Biochemist: The target is a Christensenella protein containing a HicB-like antitoxin domain: MCKYSYPAVFKKEHTLYIGHFPDLDCPIAFGHSFEDAYEMAEEELLLLLYDREAGHKSIPHPTPAGKIAEEQGNIVLVIMIDTQTVSGP

The starting nanobody, numbered sequentially, is: QVQLVESGGRLVQTGGSLRLSCAASGDLSSVYAYGWFRQAPGKEREFVAAITVGRGSTYYADSVAGRFTISRDNAKNTVALQMNSLKPEDTAIYYCAAFREVDYAAIIAYWGQGTQVTVSS

This is the structural model for those sequences.
């Protein structure tokens, strides 16, 4: 499977936007704007999953976005990536 | 619970250098990033630098990029901020922060008490 969807959670902490994936230990994103943090989150997710595919490692099942409670100030979005895009032309 | 203790803040001259340190303790198992923020008198607290626990990726505010370096010592649970080419505009209380996930993506920020940095002209 080359296409994946994971929920990501974003929060503004003072002048910094922070994003992370509840189902994954490492991928985190930072940005000066929500859009920057979102773009970094997509890149981090893509690289993490590409590496796990290449290494034949287990890939955690995504938590359904509806199970992630909306908290004060948090934004929950589903990010979809395709690991085939890493290979380029 | 996460506890953060900053140290190293002092008076320095414009153009000088200073290294801040932050000791982290408590339940660090779900901390995924550390950062430095600062607050000058009459301004909101603003982001300075962050580092991830996993890959050690770093991110900097535009105003400090190229002058400040954040680093971590995993063995000692310390986070450092090396500050070079200091300017009077860098005068602020510097706060260490830890970002922890609890209960399905609730993001909790923990803060130290802060350390004063004063840059004289």
């Amino acid at each position: 499977m080359c296409k994946y969807s994971y929920p990501a959670v974003f929060k503004k902490e003072h002048t910094l936007y922070i994003g992370h994936f509840p189902d994954l230990d490492c991928p985190i994103a930072f940005g000066h704007s929500f859009e920057d943090a979102y773009e970094m989150a997509e890149e981090e997710l893509l690289l993490l999953l590409y590496d796990r595919e290449a290494g034949h490692k287990s890939i955690p099942h995504p938590t359904p976005a509806g199970k992630i409670a909306e908290e004060q100030g948090n934004i929950v979005l589903v990010i979809m990536i395709d690991t085939q895009t890493v290979s380029g032309p | 619970q996460v506890q953060l203790v900053e140290s190293g803040g002092r008076l320095v001259q414009t153009g000088g250098s200073l290294r801040l340190s932050c000791a982290a303790s408590g339940d660090l198992s779900s901390v995924y990033a550390y950062g430095w923020f600062r607050q000058a008198p009459g301004k909101e607290r603003e982001f300075v630098a962050a580092i991830t626990v996993g890959r050690g990726s770093t991110y900097y505010a535009d105003s400090v990029a190229g002058r400040f370096t954040i680093s971590r010592d995993n063995a000692k649970n310390t986070v450092a901020l090396q500050m070079n080419s200091l300017k009077p505009e860098d005068t602020a209380i510097y706060y260490c922060a830890a970002f922890r996930e609890v209960d399905y993506a609730a993001i909790i920020a923990y803060w130290g008490q802060g350390t004063q940095v004063t840059v004289s002209s």

All structures and binding outcomes here are computed predictions, not measurements.

The binder's A50 in CDR2 rests on target F30, and its E101 in CDR3 on target H20. Does A50→L with E101→A weaken predicted binding?

Structural biologist: No, predicted binding looks unaffected, so the starting design remains the incumbent. Both new residues keep those partners, although binder A33 loses target F30.

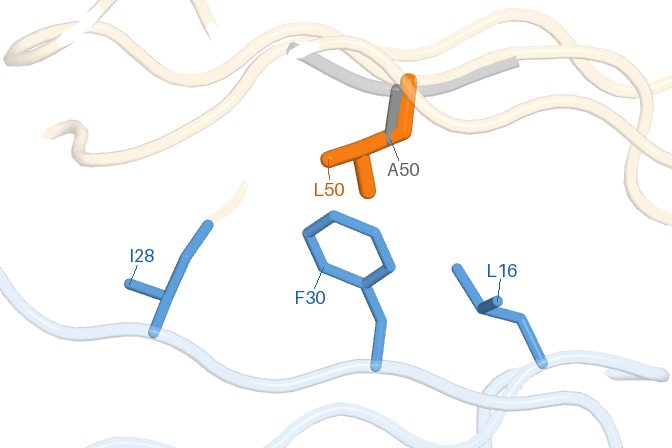
A50→L, with the old side chain gray, the new one orange, and target L16, I28 and F30 blue. In every panel, a dashed line is a polar contact in that particular model; some don't hold up in repeat predictions, and the text doesn't count them.

Biochemist: CDR3's F99 touches target E13 and I18. Tell me what F99→Y does to computed affinity.

Structural biologist: It leaves predicted affinity about unchanged and isn't kept. Tyrosine retains target I18 but loses E13; new CDR2 contacts with target E44 and L47 may compensate.

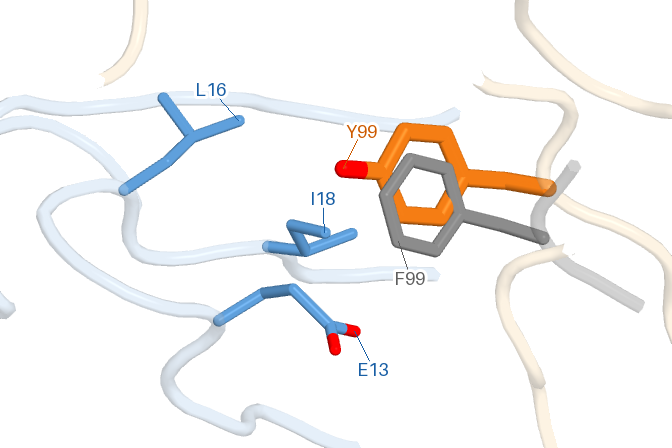
F99→Y beside target E13, L16 and I18.

Biochemist: Neither S57 in CDR2 nor I108 in CDR3 steadily touches the target. Is the S57→I, I108→V variant modelled as a poorer binder?

Structural biologist: No, it is predicted to bind better and becomes the incumbent. I57 grazes target M40 and E44, and V108 meets target E13. Binder F99 gains target L16 and I28, and binder D62 hydrogen-bonds to target H32. Better hydrophobic packing may outweigh the contacts lost elsewhere, but neither replacement can be credited alone.

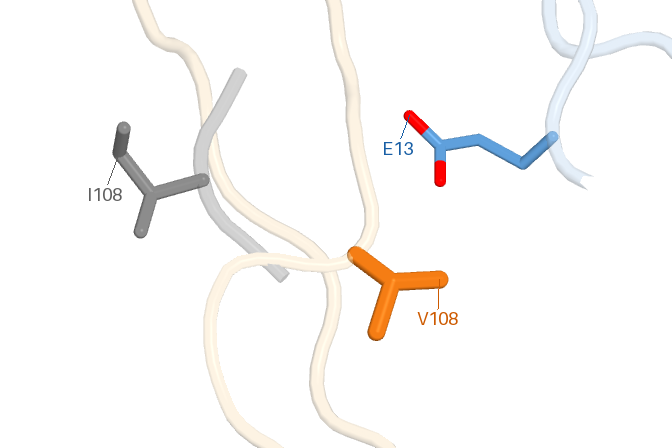
I108→V near target E13, with the old binder overlaid on the new pose.

Biochemist: In CDR3, A106 lies against target H20 and I28, and V108 against target E13. How does A106→I with V108→G fare?

Structural biologist: About equally in the predictions, so the incumbent stays. I106 reaches target E71 instead, and G108 only brushes target K11. Binder F99 loses target L16 and I28, perhaps offset by a hydrogen bond from binder Y104 to target T63.

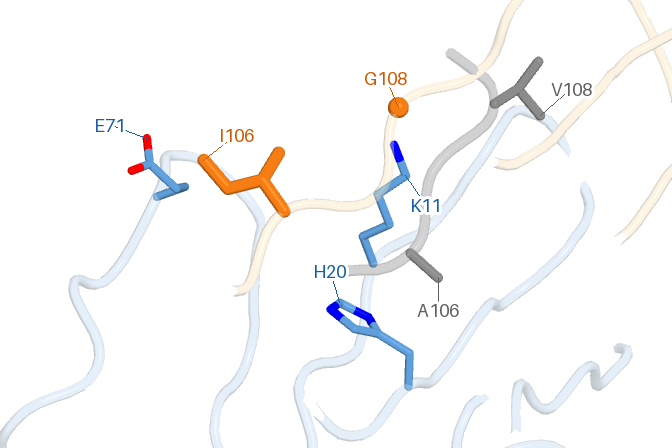
A106→I and V108→G with target K11, H20 and E71.

Biochemist: Next to that same A106, binder I107 touches target K11. Is weaker binding predicted for A106→H with I107→Y?

Structural biologist: Yes, weaker binding is predicted. Y107 adds a backbone hydrogen bond to target K11, but H106 trades target H20 and I28 for E71, and binder F99 loses packing. The previous variant tolerates similar losses, so the contacts don't fully explain this.

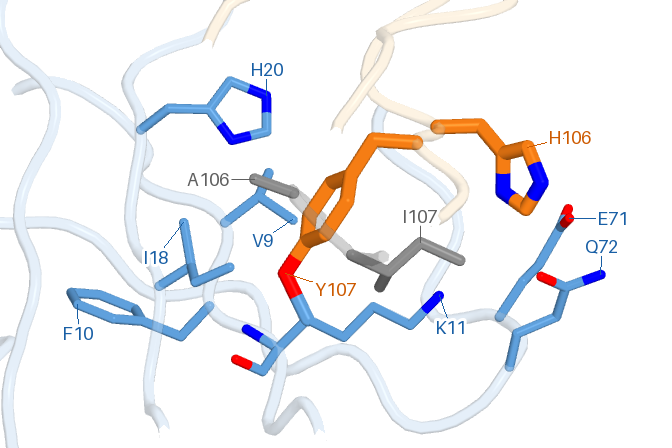
I107→Y and A106→H among target K11, H20 and E71.

Biochemist: Binder F99 now nestles among target L16, I18, I28 and F30. Does F99→M weaken modelled binding?

Structural biologist: Yes, in the prediction it does. The pose shifts, methionine touches only target E13 and I18, and hydrogen bonds to target H20 and H32 disappear. In this background, the rigid ring may help hold the pose.

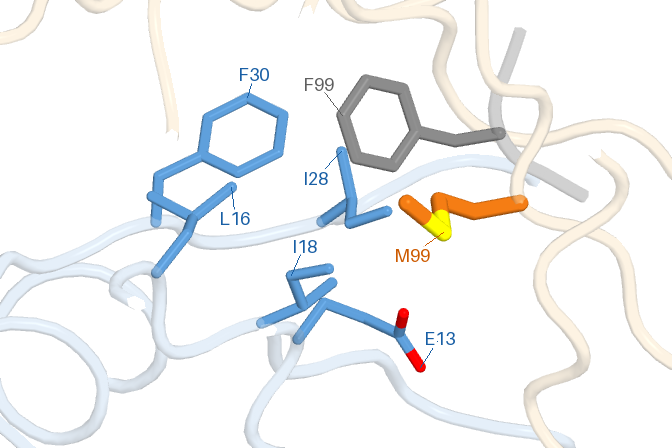
F99→M with target E13, L16, I18, I28 and F30.

Biochemist: CDR1's Y32 contacts target H20 and I28, and CDR3's I107 contacts target K11. Tell me what Y32→L with I107→T does to computed affinity.

Structural biologist: It raises predicted affinity, and both replacements carry forward. L32 keeps the same partners, while T107 hydrogen-bonds to target K11 and E13, and the backbone of binder V108 also bonds to that glutamate. A small hydroxyl-bearing residue plausibly suits this charged pair, though leucine may contribute too.

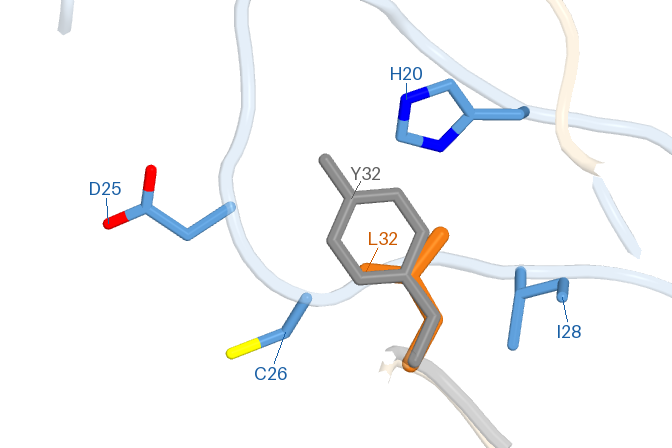
Y32→L near target H20 and I28.

Biochemist: Binder L32 sits against target H20 and I28, and CDR2's R55 forms a salt bridge with target E44. Is the L32→Y, R55→Y variant predicted to be a poorer binder?

Structural biologist: Yes, a poorer one as modelled. Y32 keeps those contacts, but Y55 finds no steady partner. Losing the charge pair is a likely cause, although the reversion at 32 may also cost something.

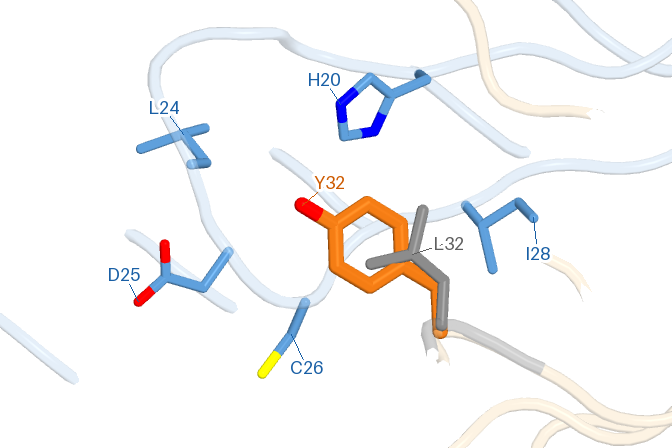
L32→Y beside target H20, C26 and I28.

Biochemist: CDR2's G56 has no lasting target contact. How does G56→T fare against the incumbent?

Structural biologist: It fares better in the predictions and takes over. Threonine makes no steady contact either, but binder T52 and I57 gain target P27, while CDR1 loses some packing. Replacing a flexible glycine may settle the loop, an indirect effect the contacts can't establish.

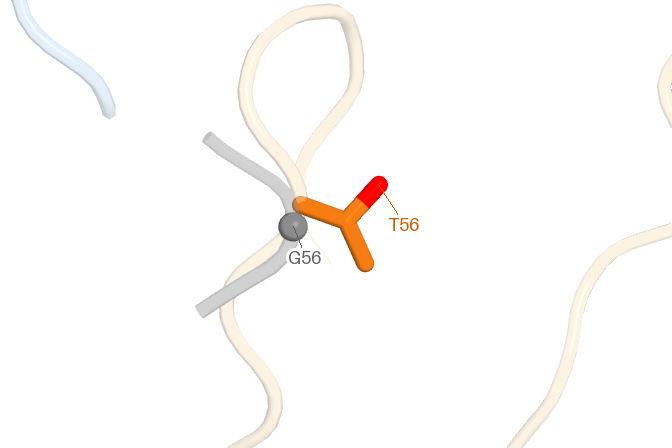
G56→T, with no target residue close enough to draw.

Biochemist: CDR3's A105 touches target V9. Is the A105→Q variant predicted to bind less well?

Structural biologist: No, comparable binding is expected, and alanine stays. Glutamine keeps target V9, adds K11 and hydrogen-bonds to N74. That bond may only repay the cost of taking polar groups out of water.

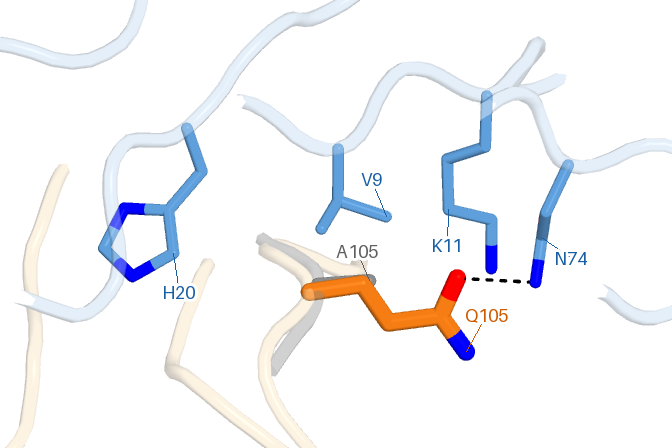
A105→Q with target V9, K11 and N74.

Biochemist: In CDR2, R55 pairs with target E44, while Y59 covers target L16, F30, G31 and H32, hydrogen-bonding to that histidine's backbone and side chain. Does R55→K with Y59→T weaken modelled binding?

Structural biologist: Yes, predicted binding weakens. K55 touches target P27 without a salt bridge, and T59 keeps only target F30. Binder D62 also lets go of target H32. Both replacements probably lack the original reach, but their effects can't be separated.

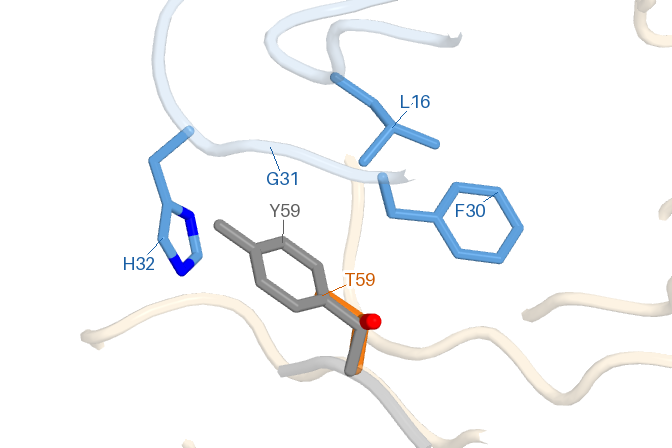
Y59→T against target L16, F30, G31 and H32.

Biochemist: Binder F99 still contacts target L16, I18, I28 and F30. Tell me what F99→M does to predicted affinity in this incumbent.

Structural biologist: It leaves computed affinity about unchanged this time, and phenylalanine stays. Methionine holds target I28 and F30. The replacements adopted since may steady the interface enough to tolerate a flexible hydrophobic side chain.

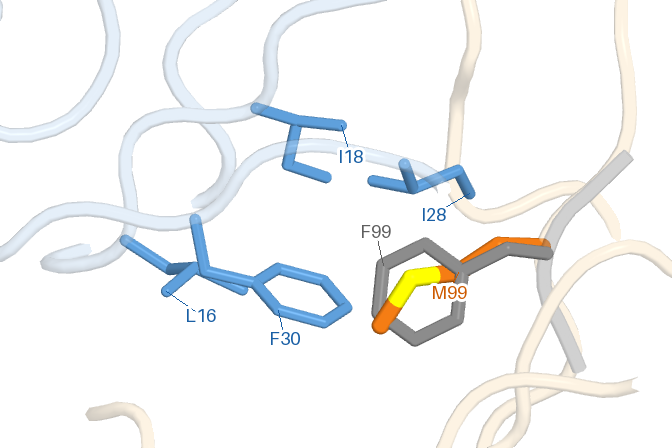
F99→M among target L16, I18, I28 and F30.

Biochemist: Near F99 and its hydrophobic patch, binder E101 hydrogen-bonds to target H20. Is the F99→W, E101→W variant modelled as a poorer binder?

Structural biologist: Yes, it is predicted to be far poorer. W99 keeps the patch and bonds to target E13; W101 touches target H20 and P22 without the hydrogen bond. Framework R45 and E46 lose target H14 and T15. Two bulky rings may prevent the binder from seating closely.

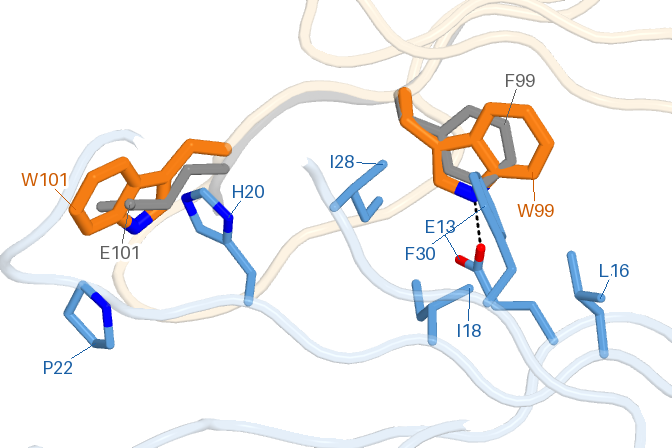
F99→W and E101→W with target E13, I18, H20 and P22.

Biochemist: CDR3's Y104 leans on target P22 and I68. How does Y104→G fare together with F99→I at the hydrophobic patch?

Structural biologist: About equally as modelled, so neither is kept. I99 retains only target I28, and G104 skims target V9, H20 and P22. The contacts don't explain why so much lost packing is tolerated.

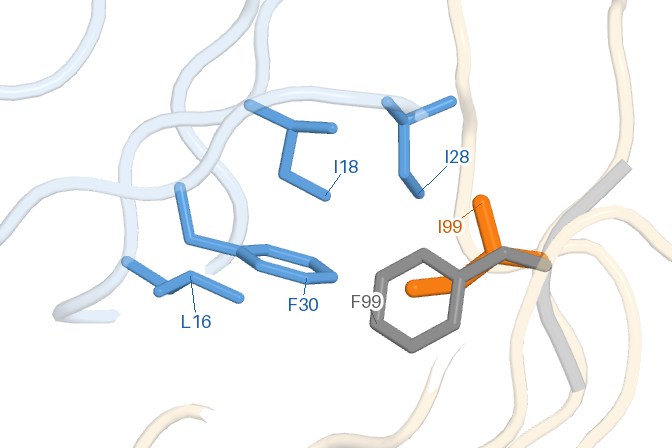
F99→I beside target L16, I18, I28 and F30.

Biochemist: Binder A50 touches target F30, and binder A105 target V9. Is weaker binding predicted for A50→P with A105→M?

Structural biologist: No, comparable binding is expected, and the incumbent stands. P50 adds target L16, and M105 adds target K11 and N74. Both sites seem to accept larger residues without benefiting.

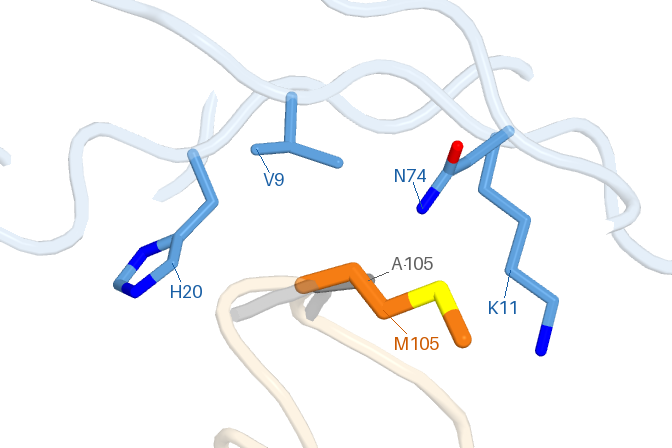
A105→M near target V9, K11 and N74.

Biochemist: CDR3's D103 has no steady partner, while its neighbour Y104 meets target P22 and I68. Does D103→H with Y104→M weaken predicted binding?

Structural biologist: No, modelled binding looks unaffected, and neither carries forward. H103 reaches target E71, and M104 keeps both of tyrosine's partners, suggesting that this packing needs no ring.

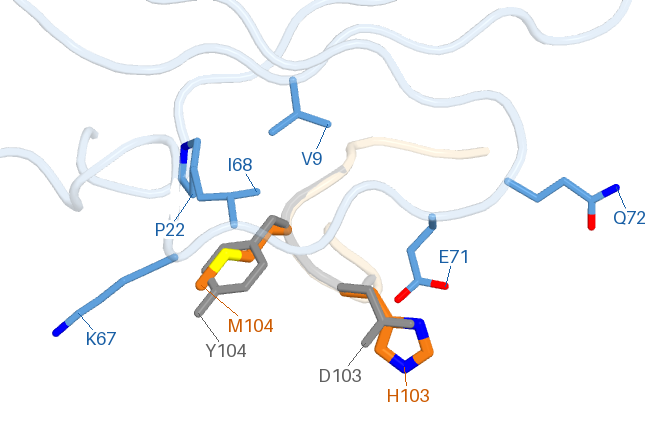
Y104→M and D103→H with target P22, I68 and E71.

Biochemist: Binder Y59 covers the target's F30 to H32 stretch and L16, and binder T107 bonds to target K11 and E13. Tell me what Y59→S with T107→D does to computed affinity.

Structural biologist: It lowers predicted affinity. Serine keeps only target F30, losing both hydrogen bonds to H32. Aspartate forms a salt bridge with target K11 but sits near the negative E13. Lost packing and charge repulsion could both contribute.

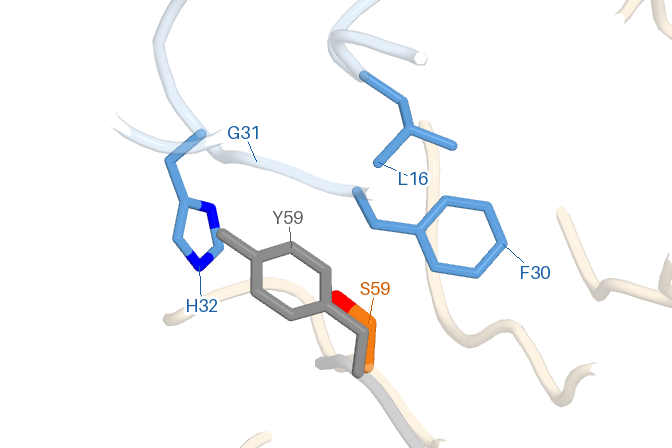
Y59→S against target L16, F30, G31 and H32.

Biochemist: CDR2's T52 contacts target P27 and F30, and binder E101 bonds to target H20. Is the T52→S, E101→Y variant expected to be a poorer binder?

Structural biologist: Yes, it is predicted to be poorer. S52 loses steady contact, and Y101 lies against target H20 and P22 with no hydrogen bond. The missing methyl group, the lost bond or the added bulk may be responsible.

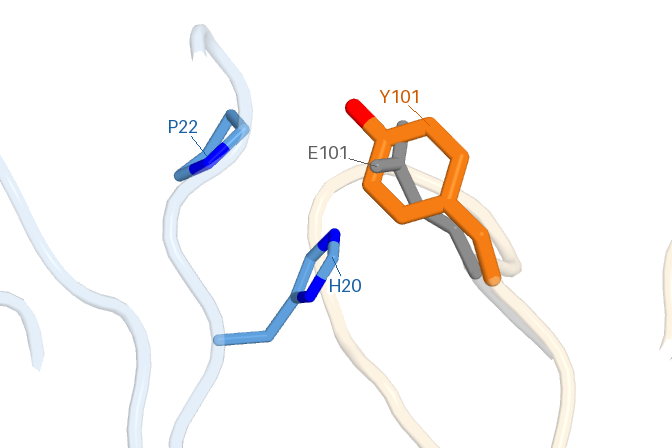
E101→Y beside target H20 and P22.

Biochemist: Binder F99 occupies the hydrophobic patch, and binder Y104 contacts target P22 and I68. Is weaker binding expected from F99→Q with Y104→N?

Structural biologist: Yes, far weaker binding is predicted. No reliable pose emerges, so there are no new contacts to interpret. Polar amides probably suit these nonpolar surfaces badly, though neither replacement is isolated.

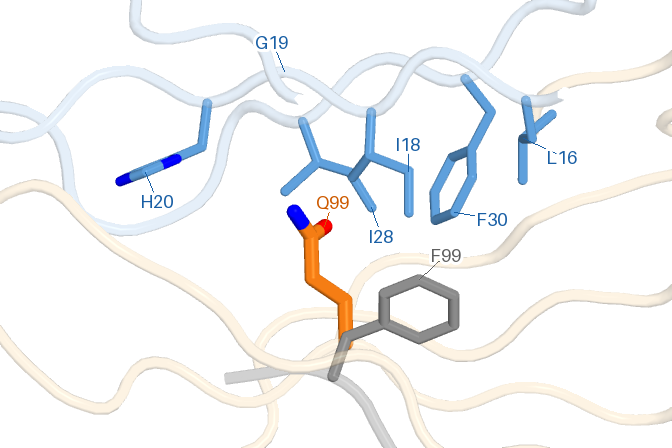
F99→Q with target L16, I18, I28 and F30.

Biochemist: Which design is best overall?

Structural biologist: The incumbent carrying Y32→L, G56→T, S57→I, I107→T and I108→V. It is predicted to bind far better than the start, with a confidently modelled interface: QVQLVESGGRLVQTGGSLRLSCAASGDLSSVLAYGWFRQAPGKEREFVAAITVGRTITYYADSVAGRFTISRDNAKNTVALQMNSLKPEDTAIYYCAAFREVDYAATVAYWGQGTQVTVSS

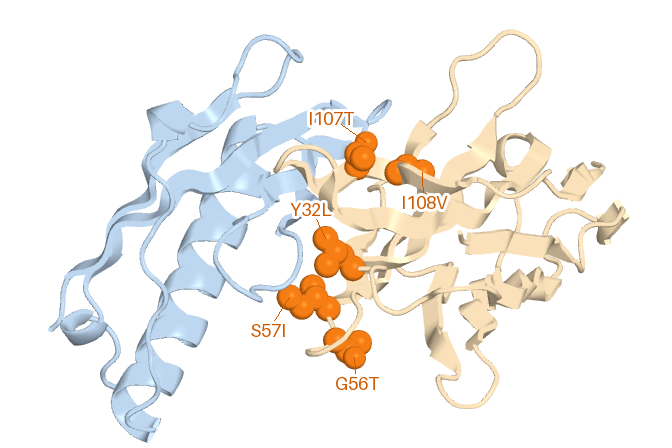
The final complex, with the target pale blue, the binder pale orange, and side chains that differ from the start as orange spheres.

Biochemist: What does this target want from a binder?

Structural biologist: In CDR2, the predictions favor Y59 for packing and hydrogen bonds around target F30 and H32, R55 opposite target E44, and T52 and I57 against target P27, with threonine over glycine at 56. In CDR3, they favor a hydrophobic residue at 99 facing target L16, I18, I28 and F30, E101 bonding to target H20, and neutral T107 with V108 at target K11 and E13. CDR1's L32 adds packing on target I28, and the framework engages target H14 to L16 and H32.

Extra contacts from binder positions 50, 103 and 105 bring no evident gain. With the caution that these come from paired replacements, the predictions disfavor shrinking Y59, giving up R55's salt bridge, bulky rings at 101, aspartate at 107, and polar amides at both 99 and 104.